# Nanobody replacements against a Deltaproteobacteria host attachment protein

The starting design was a 114-residue nanobody modelled against the host attachment protein of a Deltaproteobacteria bacterium, using its three binding loops (CDRs) and part of its framework. All structures and binding outcomes here were computed, and none was measured.

Target sequence, possibly a single domain: MEKNIGLWVDHSKAYLVTLKAKSETRTRFDAEIDSERTASYGSADRSPEKKVERRRINQLKEWYSELIKAISSADRIYIFGPGKAKNELLIAIEEDEAIASKVVGVEAADAMTENQMAARVRSFYGKEDSMTVPAYRRPPGA

Starting nanobody: QVQLVETGGGLVQPGGSLRLSCTASGFIDDIDTMTWYRQAPGKQRELVAVIIVLTGSTNYTDSVRGRFTISRDNTKNMVYLQMNSLKPEDTAVYYCNVNFGASWGQGTQVTVSS

Predicted starting complex, target first:
């Protein structure tokens, strides 16, 4: 059975929508990334902004590595989201030809709700009329 | 708002070829992905072919791999679908999409019939 996914991604979170047969599931990922605001908060001094930036770059690499592992079993991969995260992830994916060969779209999108993300993914794959969602979701805030 | 116009469809015999064209007009800020979809009567719309602008990578649904080729004209915001070795199961309305639009054009009919 073909496993089609959509991944909404920014520098702080990602939402994985998985479509398989008539089923849809949703998974949230949260990044552990130092914000640029932390480096510049309340300070005009010459503190080691470069050390914070190097740490952030490494955290982003680990973020994208976590996401790549999560999507590696998919048959088709659609990536969307705001800003540069989607393109940075795509570049990281391109280092693994087995996964890169599965990417079928990379598109800009603003912040959106999980329902909007799922609708976007269904629409991208042409599944908006036929999906039954007996989705086993992560518990919200429980 | 982007308008998409598909052309190049028609009636063709099995084994024949067609070349579809998609012209995007209106405001197009950043083109990330160009896509062809198709929808046959009574079936769901399906992804056919994709070109990812950032990497130049292309992808196809399995039923058309090796027979169809997506390409784009970097200078004119145009995307093409060269369709070879056409089969009756390729009969559908074909649609293009750029950066996932909320609206769809009328599409172009491809009919493969003996």
């Amino acid at each position: 059975m073909e496993k089609n996914i959509g991944l909404w991604v920014d520098h702080s979170k990602a939402y994985l929508v998985t479509l398989k047969a008539k089923s849809e599931t949703r998974t949230r990922f949260d990044a552990e990334i130092d914000s640029e605001r932390t480096a510049s908060y309340g300070s005009a001094d010459r503190s080691p902004e470069k050390k914070v930036e190097r740490r952030r770059i490494n955290q982003l690499k680990e973020w994208y590595s976590e996401l790549i592992k999560a999507i590696s079993s998919a048959d088709r991969i659609y990536i969307f989201g705001p800003g540069k995260a989607k393109n940075e992830l795509l570049i990281a994916i391109e280092e693994d030809e087995a996964i890169a060969s599965k990417v079928v779209g990379v598109e800009a999108a603003d912040a959106m709700t999980e329902n909007q993300m799922a609708a976007r993914v269904r629409s991208f794959y042409g599944k908006e009329d036929s999906m039954t969602v007996p989705a086993y979701r992560r518990p919200p805030g429980a | 708002q982007v308008q998409l116009v598909e052309t190049g469809g028609g009636l063709v015999q099995p084994g024949g070829s067609l070349r579809l064209s998609c012209t995007a007009s209106g405001f197009i800020d950043d083109i990330d992905t160009m896509t062809w979809y198709r929808q046959a009567p009574g079936k769901q719309r399906e992804l056919v072919a994709v070109i990812i602008v950032l990497t130049g990578s292309t992808n196809y649904t399995d039923s058309v791999r090796g027979r169809f080729t997506i390409s784009r004209d970097n200078t004119k915001n145009m995307v093409y679908l060269q369709m070879n070795s056409l089969k009756p199961e390729d009969t559908a309305v074909y649609y293009c999409n750029v950066n996932f639009g909320a609206s769809w054009g009328q599409g172009t009919q491809v009919t493969v019939s003996s």

Numbering is sequential along each chain and follows no antibody scheme. The nanobody's CDR1 lay along a target strand, where Asp32 and Thr33 hydrogen-bonded to the backbone of Ala108 and Val106, respectively. CDR2 covered the target's Val103 and Val104 and reached a helix bearing Asn87, Leu90 and Glu94. Framework residues Tyr37 and Leu47 met the target's Phe124, while Phe100 of CDR3 rested against the target's Arg120 and Ser123.

Each trial was compared with the parent, meaning the best design up to that point. All replacements were in the nanobody.

## 1. Ile28Thr

Ile28, in CDR1, had no steady contact with the target. With threonine there, the design ranked lower and could not be placed on the target with confidence. The contacts did not explain this, although the isoleucine may have helped shape the loop.

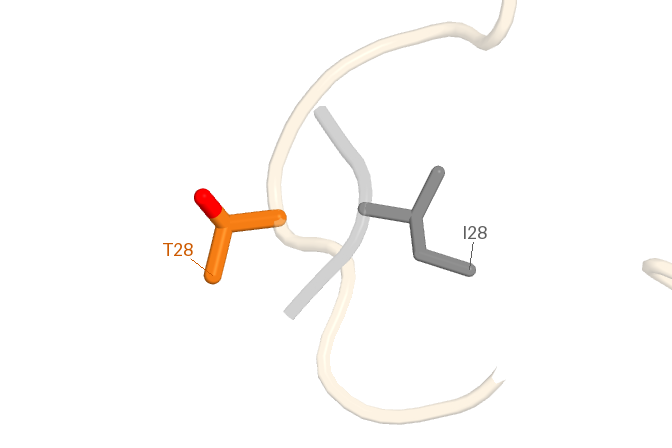
Ile28Thr overlaid on the parent's pose, with the old side chain gray and the new one orange; target residues, blue in the close-ups, are too distant to appear here. These views use one predicted model apiece and draw its polar contacts as dashes; a bond that most other predictions lack is treated as absent in the text.

## 2. Asp32Tyr + Thr55Phe

Asp32 lay against the target's Glu107 and bonded to the Ala108 backbone, while Thr55 in CDR2 touched Leu90 and Glu94 on the helix. The pair of replacements was computed to be highly unfavorable, and no reliable pose emerged. Aromatic rings may have been too bulky at either site, but the two effects could not be separated.

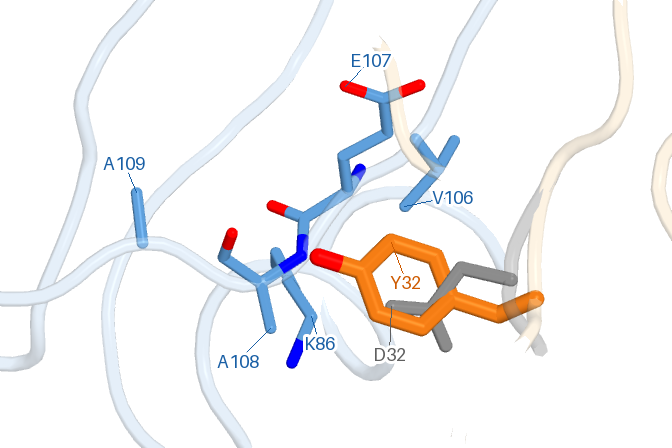
Asp32Tyr overlaid on the parent's pose, near target residues Lys86, Val106, Glu107 and Ala108.

## 3. Ile52Asp

Ile52, in CDR2, sat against the target's Val103. Predicted affinity fell sharply with aspartate, and the binding pose became uncertain. Burying a carboxylate beside a nonpolar side chain means stripping away its water with little in return, which probably accounted for the loss.

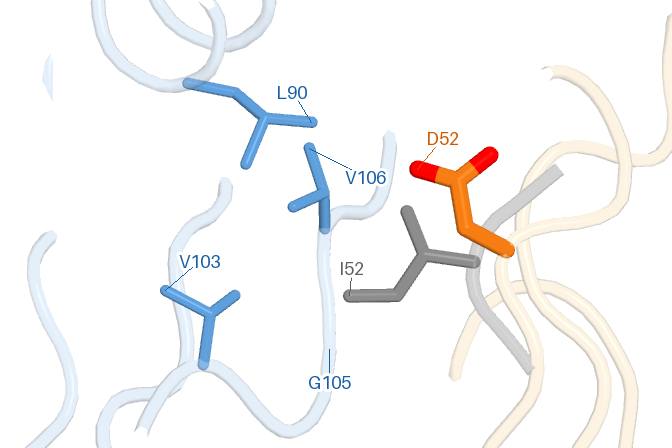
Ile52Asp overlaid on the parent's pose, with target residues Leu90, Val103, Gly105 and Val106.

## 4. Leu54Phe + Ser57Val

Both positions faced the target helix from CDR2, with Leu54 contacting Asn87 and Leu90 and Ser57 only grazing Glu94. This variant was expected to be a much weaker binder and had no dependable pose. The ring may have crowded the helix, or valine may have suited the acidic neighborhood poorly, but neither could be blamed alone.

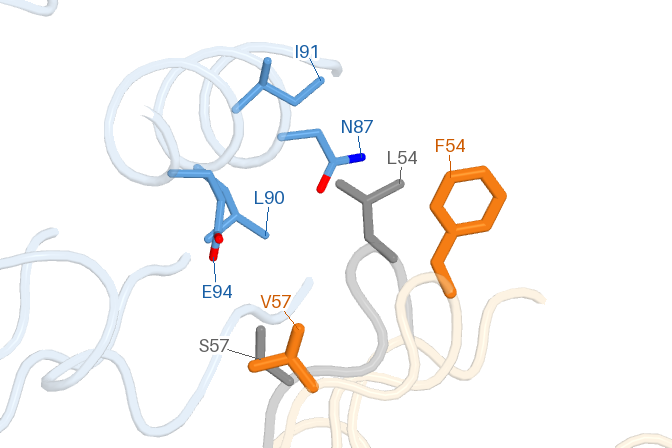
Leu54Phe + Ser57Val overlaid on the parent's pose, beside target residues Asn87, Leu90, Ile91 and Glu94.

## 5. Val50Ser + Ser57Arg

Val50, in CDR2, rested on the target's Val104, and Ser57 was at the fringe of Glu94. Together the replacements were predicted to strengthen binding greatly, and the variant became the parent.

The pose shifted. Ser50 hydrogen-bonded to the backbone of Val104, while Arg57 lay against Glu94 and Ala100 and formed salt bridges with Glu94 and Glu97. A long, positively charged side chain plausibly suited this acidic patch, which serine was too short to engage. This trial alone could not divide the credit.

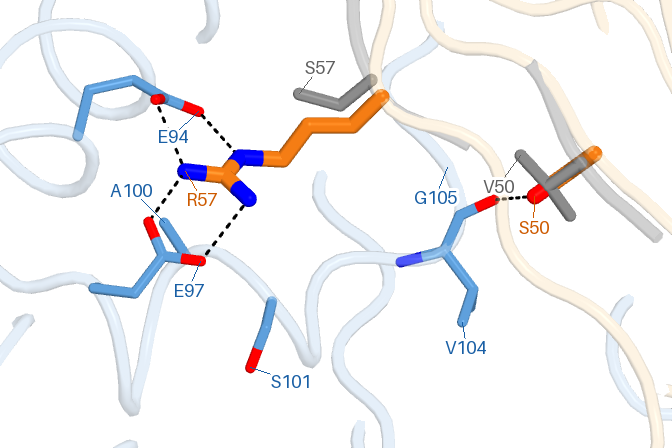
Val50Ser + Ser57Arg, with target residues including Glu94, Glu97, Ala100 and Val104.

## 6. Leu54Asn

Leu54 still leaned on the target's Asn87 and Leu90. Predicted affinity was essentially unchanged with asparagine, and the parent was kept.

Asn54 only brushed Leu90. Elsewhere, Ile52 gained contact with the target's Gly105, and Arg57 lost its close packing against Glu94. Leucine's nonpolar contact was apparently dispensable, perhaps because asparagine has a similar shape.

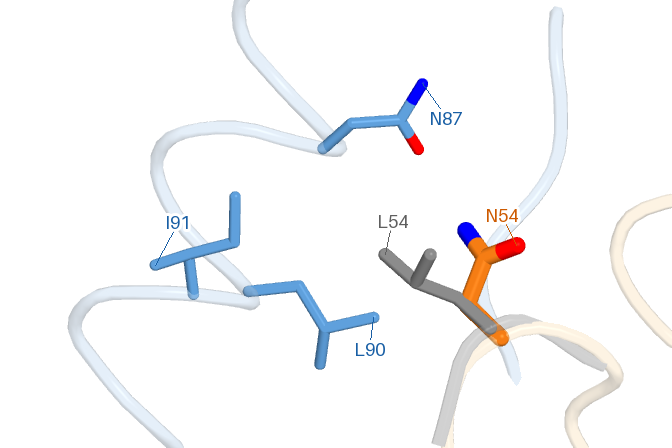
Leu54Asn facing target residues Asn87, Leu90 and Ile91.

## 7. Thr33His

Thr33 sat against the target's Gly105 and hydrogen-bonded to the Val106 backbone. The histidine variant ranked far lower.

His33 made only glancing contact with Val104, Gly105 and Val106, and the nanobody moved. Tyr37 and Ser50 lost their hydrogen bonds to the target backbone, and Leu47 came away from Phe124. The ring was probably too large for a position so close to the strand, disturbing distant parts of the interface.

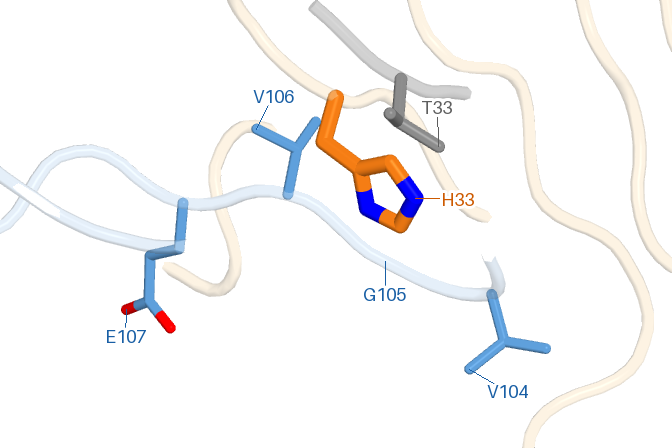
Thr33His alongside target residues Val104 to Glu107.

## 8. Arg57Thr

Arg57 bridged to the target's Glu94 and Glu97 and touched Ala100. Threonine was predicted to weaken binding severely.

Thr57 had no salt bridges and scarcely reached Ala100 and Val103. Because Ser50 was still present, the result suggested that arginine's charge and reach had supplied much of the gain in trial 5.

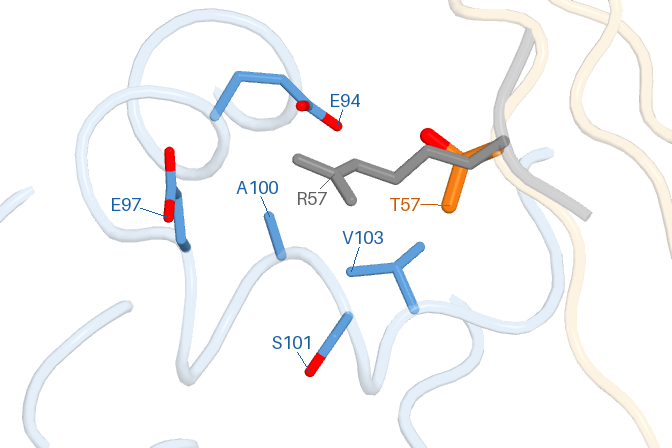
Arg57Thr, with target residues including Glu94, Glu97, Ala100 and Val103.

## 9. Asn59Ile

In the parent, Asn59 of CDR2 hydrogen-bonded to the backbone of the target's Val103 and contacted Val104. Predicted affinity fell with isoleucine.

Ile59 lay against both valines but could not make the hydrogen bond. Nearby, Ile52 traded Val103 for Gly105 and Arg57 packed less closely against Glu94, while framework Arg45 gained bonds to the target's Ser123 and Glu128. The new contacts seemingly did not make up for the lost amide interaction.

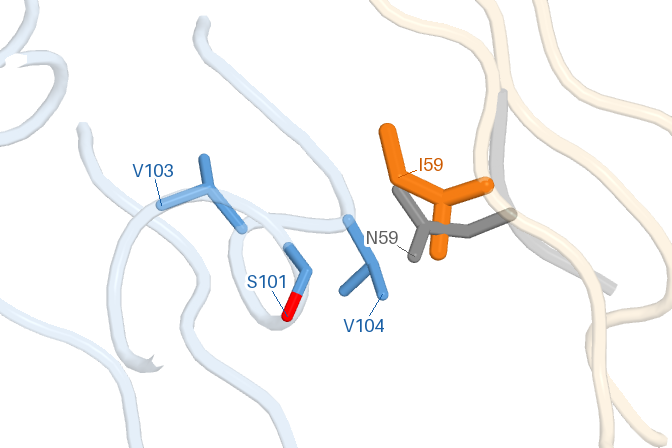
Asn59Ile beside target residues Ser101, Val103 and Val104.

## 10. Leu54Val

This replacement shortened Leu54, which contacted the target's Asn87 and Leu90. It was computed to be strongly unfavorable.

Val54 was left with only faint contact with those residues, and the pose shifted. Lost contact alone was an unlikely cause, since asparagine had also given it up at no apparent cost. Valine branches closer to the backbone than leucine or asparagine, which may have strained the loop.

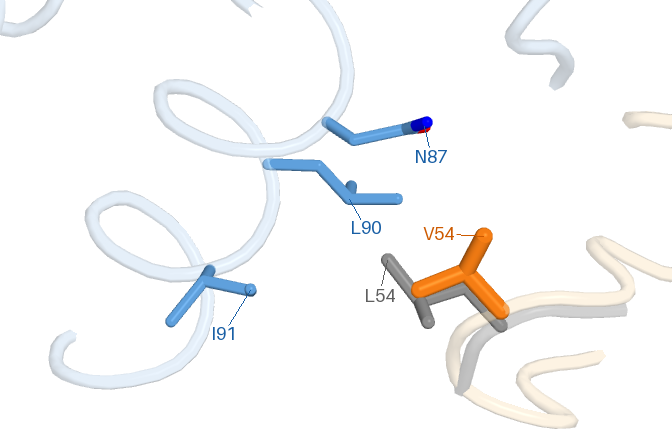
Leu54Val opposite target residues Asn87, Leu90 and Ile91.

## 11. Arg57Val

Valine took the place of the arginine that paired with the target's Glu94 and Glu97. The result was expected to be a far weaker binder.

Val57 merely skimmed Ala100 and Val103, and Thr55 lost contact with the target's Leu90. Short neutral side chains, polar or nonpolar, had now fared alike, again pointing to a need for length and positive charge.

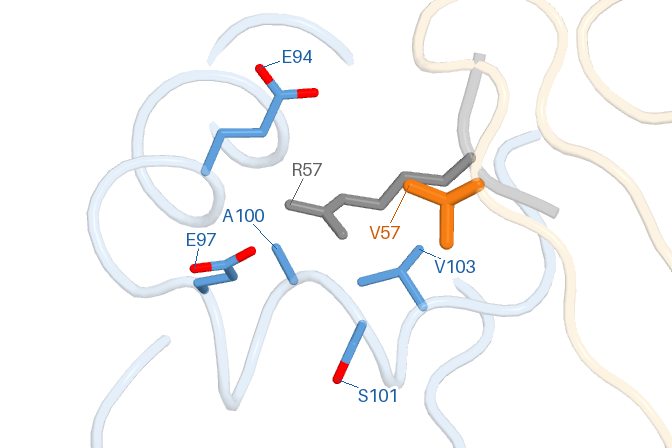
Arg57Val, with target residues including Glu94, Glu97, Ala100 and Val103.

## 12. Asp32Glu

Asp32 held a hydrogen bond to the backbone of the target's Ala108. With glutamate, predicted affinity rose, and this variant became the parent.

Glu32 kept that bond, lay against Glu107 and formed a salt bridge with the target's Lys86. Arg45 also gained a hydrogen bond to the Ser123 backbone. The extra methylene probably brought the same negative charge within reach of the lysine.

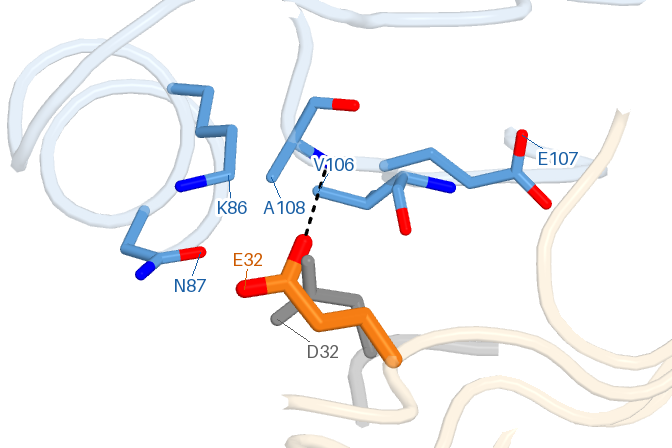
Asp32Glu among target residues Lys86, Asn87, Val106, Glu107 and Ala108.

## 13. Asn59Glu

In this parent, Asn59 hydrogen-bonded to the backbone of the target's Ser101 and touched Val104. The glutamate variant ranked much lower.

Glu59 kept the Val104 contact but lost the hydrogen bond. The nanobody's Asp62 came close to the like-charged Glu2 of the target, and Arg45 lost its bond to Ser123. Like isoleucine, glutamate cannot donate a side-chain hydrogen bond to a backbone carbonyl, and its charge may have added a further penalty.

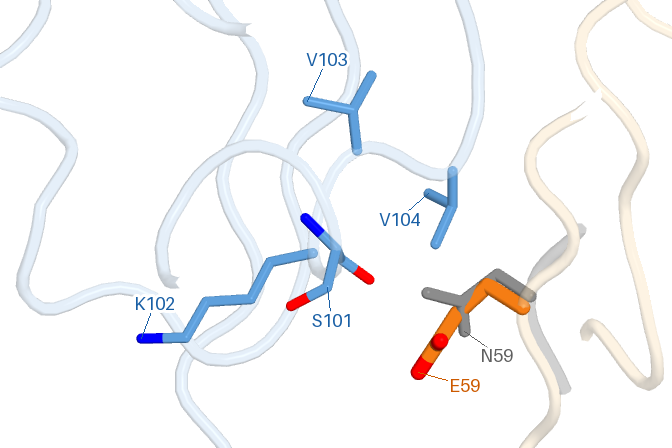
Asn59Glu next to target residues Ser101 to Val104.

## 14. Thr33Ser

Thr33 contacted the target's Gly105 and bonded to the Val106 backbone. Serine was predicted to strengthen binding, and it was carried forward into a new parent.

Ser33 retained these interactions, settled against Val106 and added a backbone-to-backbone hydrogen bond with it. Glu32 gained a hydrogen bond to the target's Asn87 and contact with Val106, and Ser50 now nestled against Val104. Removing a methyl group while keeping the hydroxyl likely let CDR1 approach the strand more closely, consistent with the poor fit of histidine.

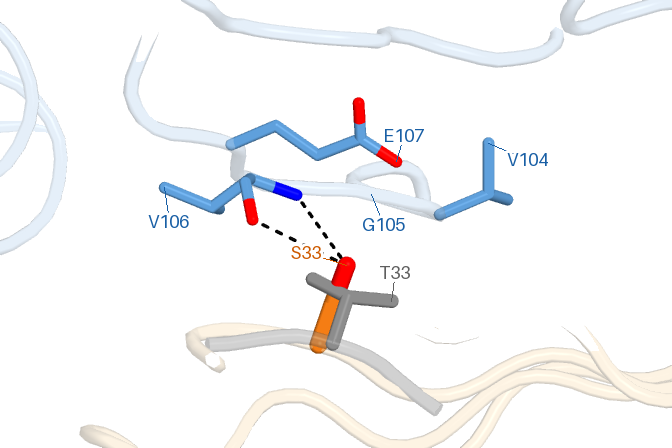
Thr33Ser along target residues Val104 to Glu107.

## 15. Ile52Asp

Ile52 now contacted the whole target stretch from Val103 to Val106. Aspartate was computed to be highly unfavorable, as in trial 3, and again left the pose unresolved. The improved contacts around it did not rescue the replacement, suggesting that this largely nonpolar surface had no place for a buried charge.

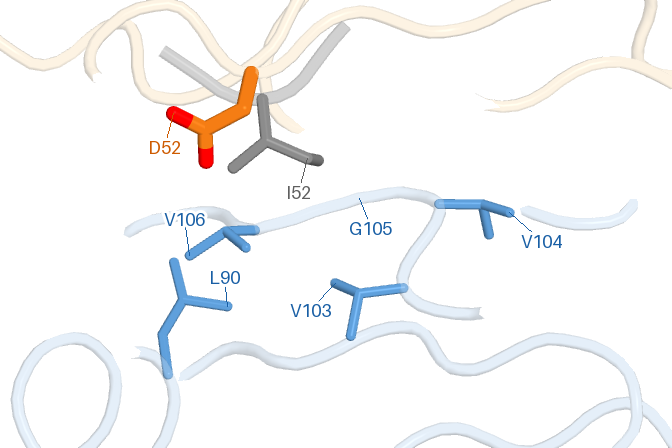
Ile52Asp overlaid on the parent's pose, with target residues Leu90 and Val103 to Val106.

## The final design and what the target favors

The best design overall came from trial 14 and carried Asp32Glu + Thr33Ser + Val50Ser + Ser57Arg. It ranked far higher than the starting design, and its interface was predicted with confidence.

Final nanobody: QVQLVETGGGLVQPGGSLRLSCTASGFIDDIESMTWYRQAPGKQRELVASIIVLTGRTNYTDSVRGRFTISRDNTKNMVYLQMNSLKPEDTAVYYCNVNFGASWGQGTQVTVSS

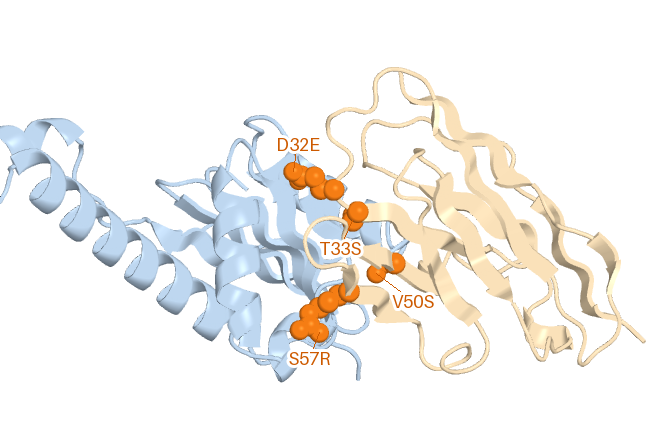
The final complex, with the target pale blue, the nanobody pale orange and the side chains that differ from the start as orange spheres.

The predictions favored a binder that lay close along the target's Val103 to Ala108 stretch and paired with the charges on either side. Along that stretch they favored a small hydroxyl side chain at nanobody position 33, a nonpolar isoleucine at 52 and an amide able to bond to the backbone at 59. Ser50 also bonded to the backbone, although it was never tested alone. The preferred charged residues were long ones: glutamate at 32 for the target's Lys86, and arginine at 57 for its Glu94 and Glu97.

Position 54 accepted leucine or asparagine about equally. The nanobody's Tyr37, Arg45, Leu47 and Phe100 completed the modelled interface around the target's Ser123, Phe124 and Glu128, but were never varied.

The predictions argued against bulk at 33, negative charge at 52 or 59, isoleucine at 59, valine at 54 and short neutral side chains at 57. Aromatic replacements at 32, 54 and 55 appeared only in unfavorable pairs, so their individual effects remained unknown. Threonine at 28 was also disfavored, even though that position had no steady contact with the target.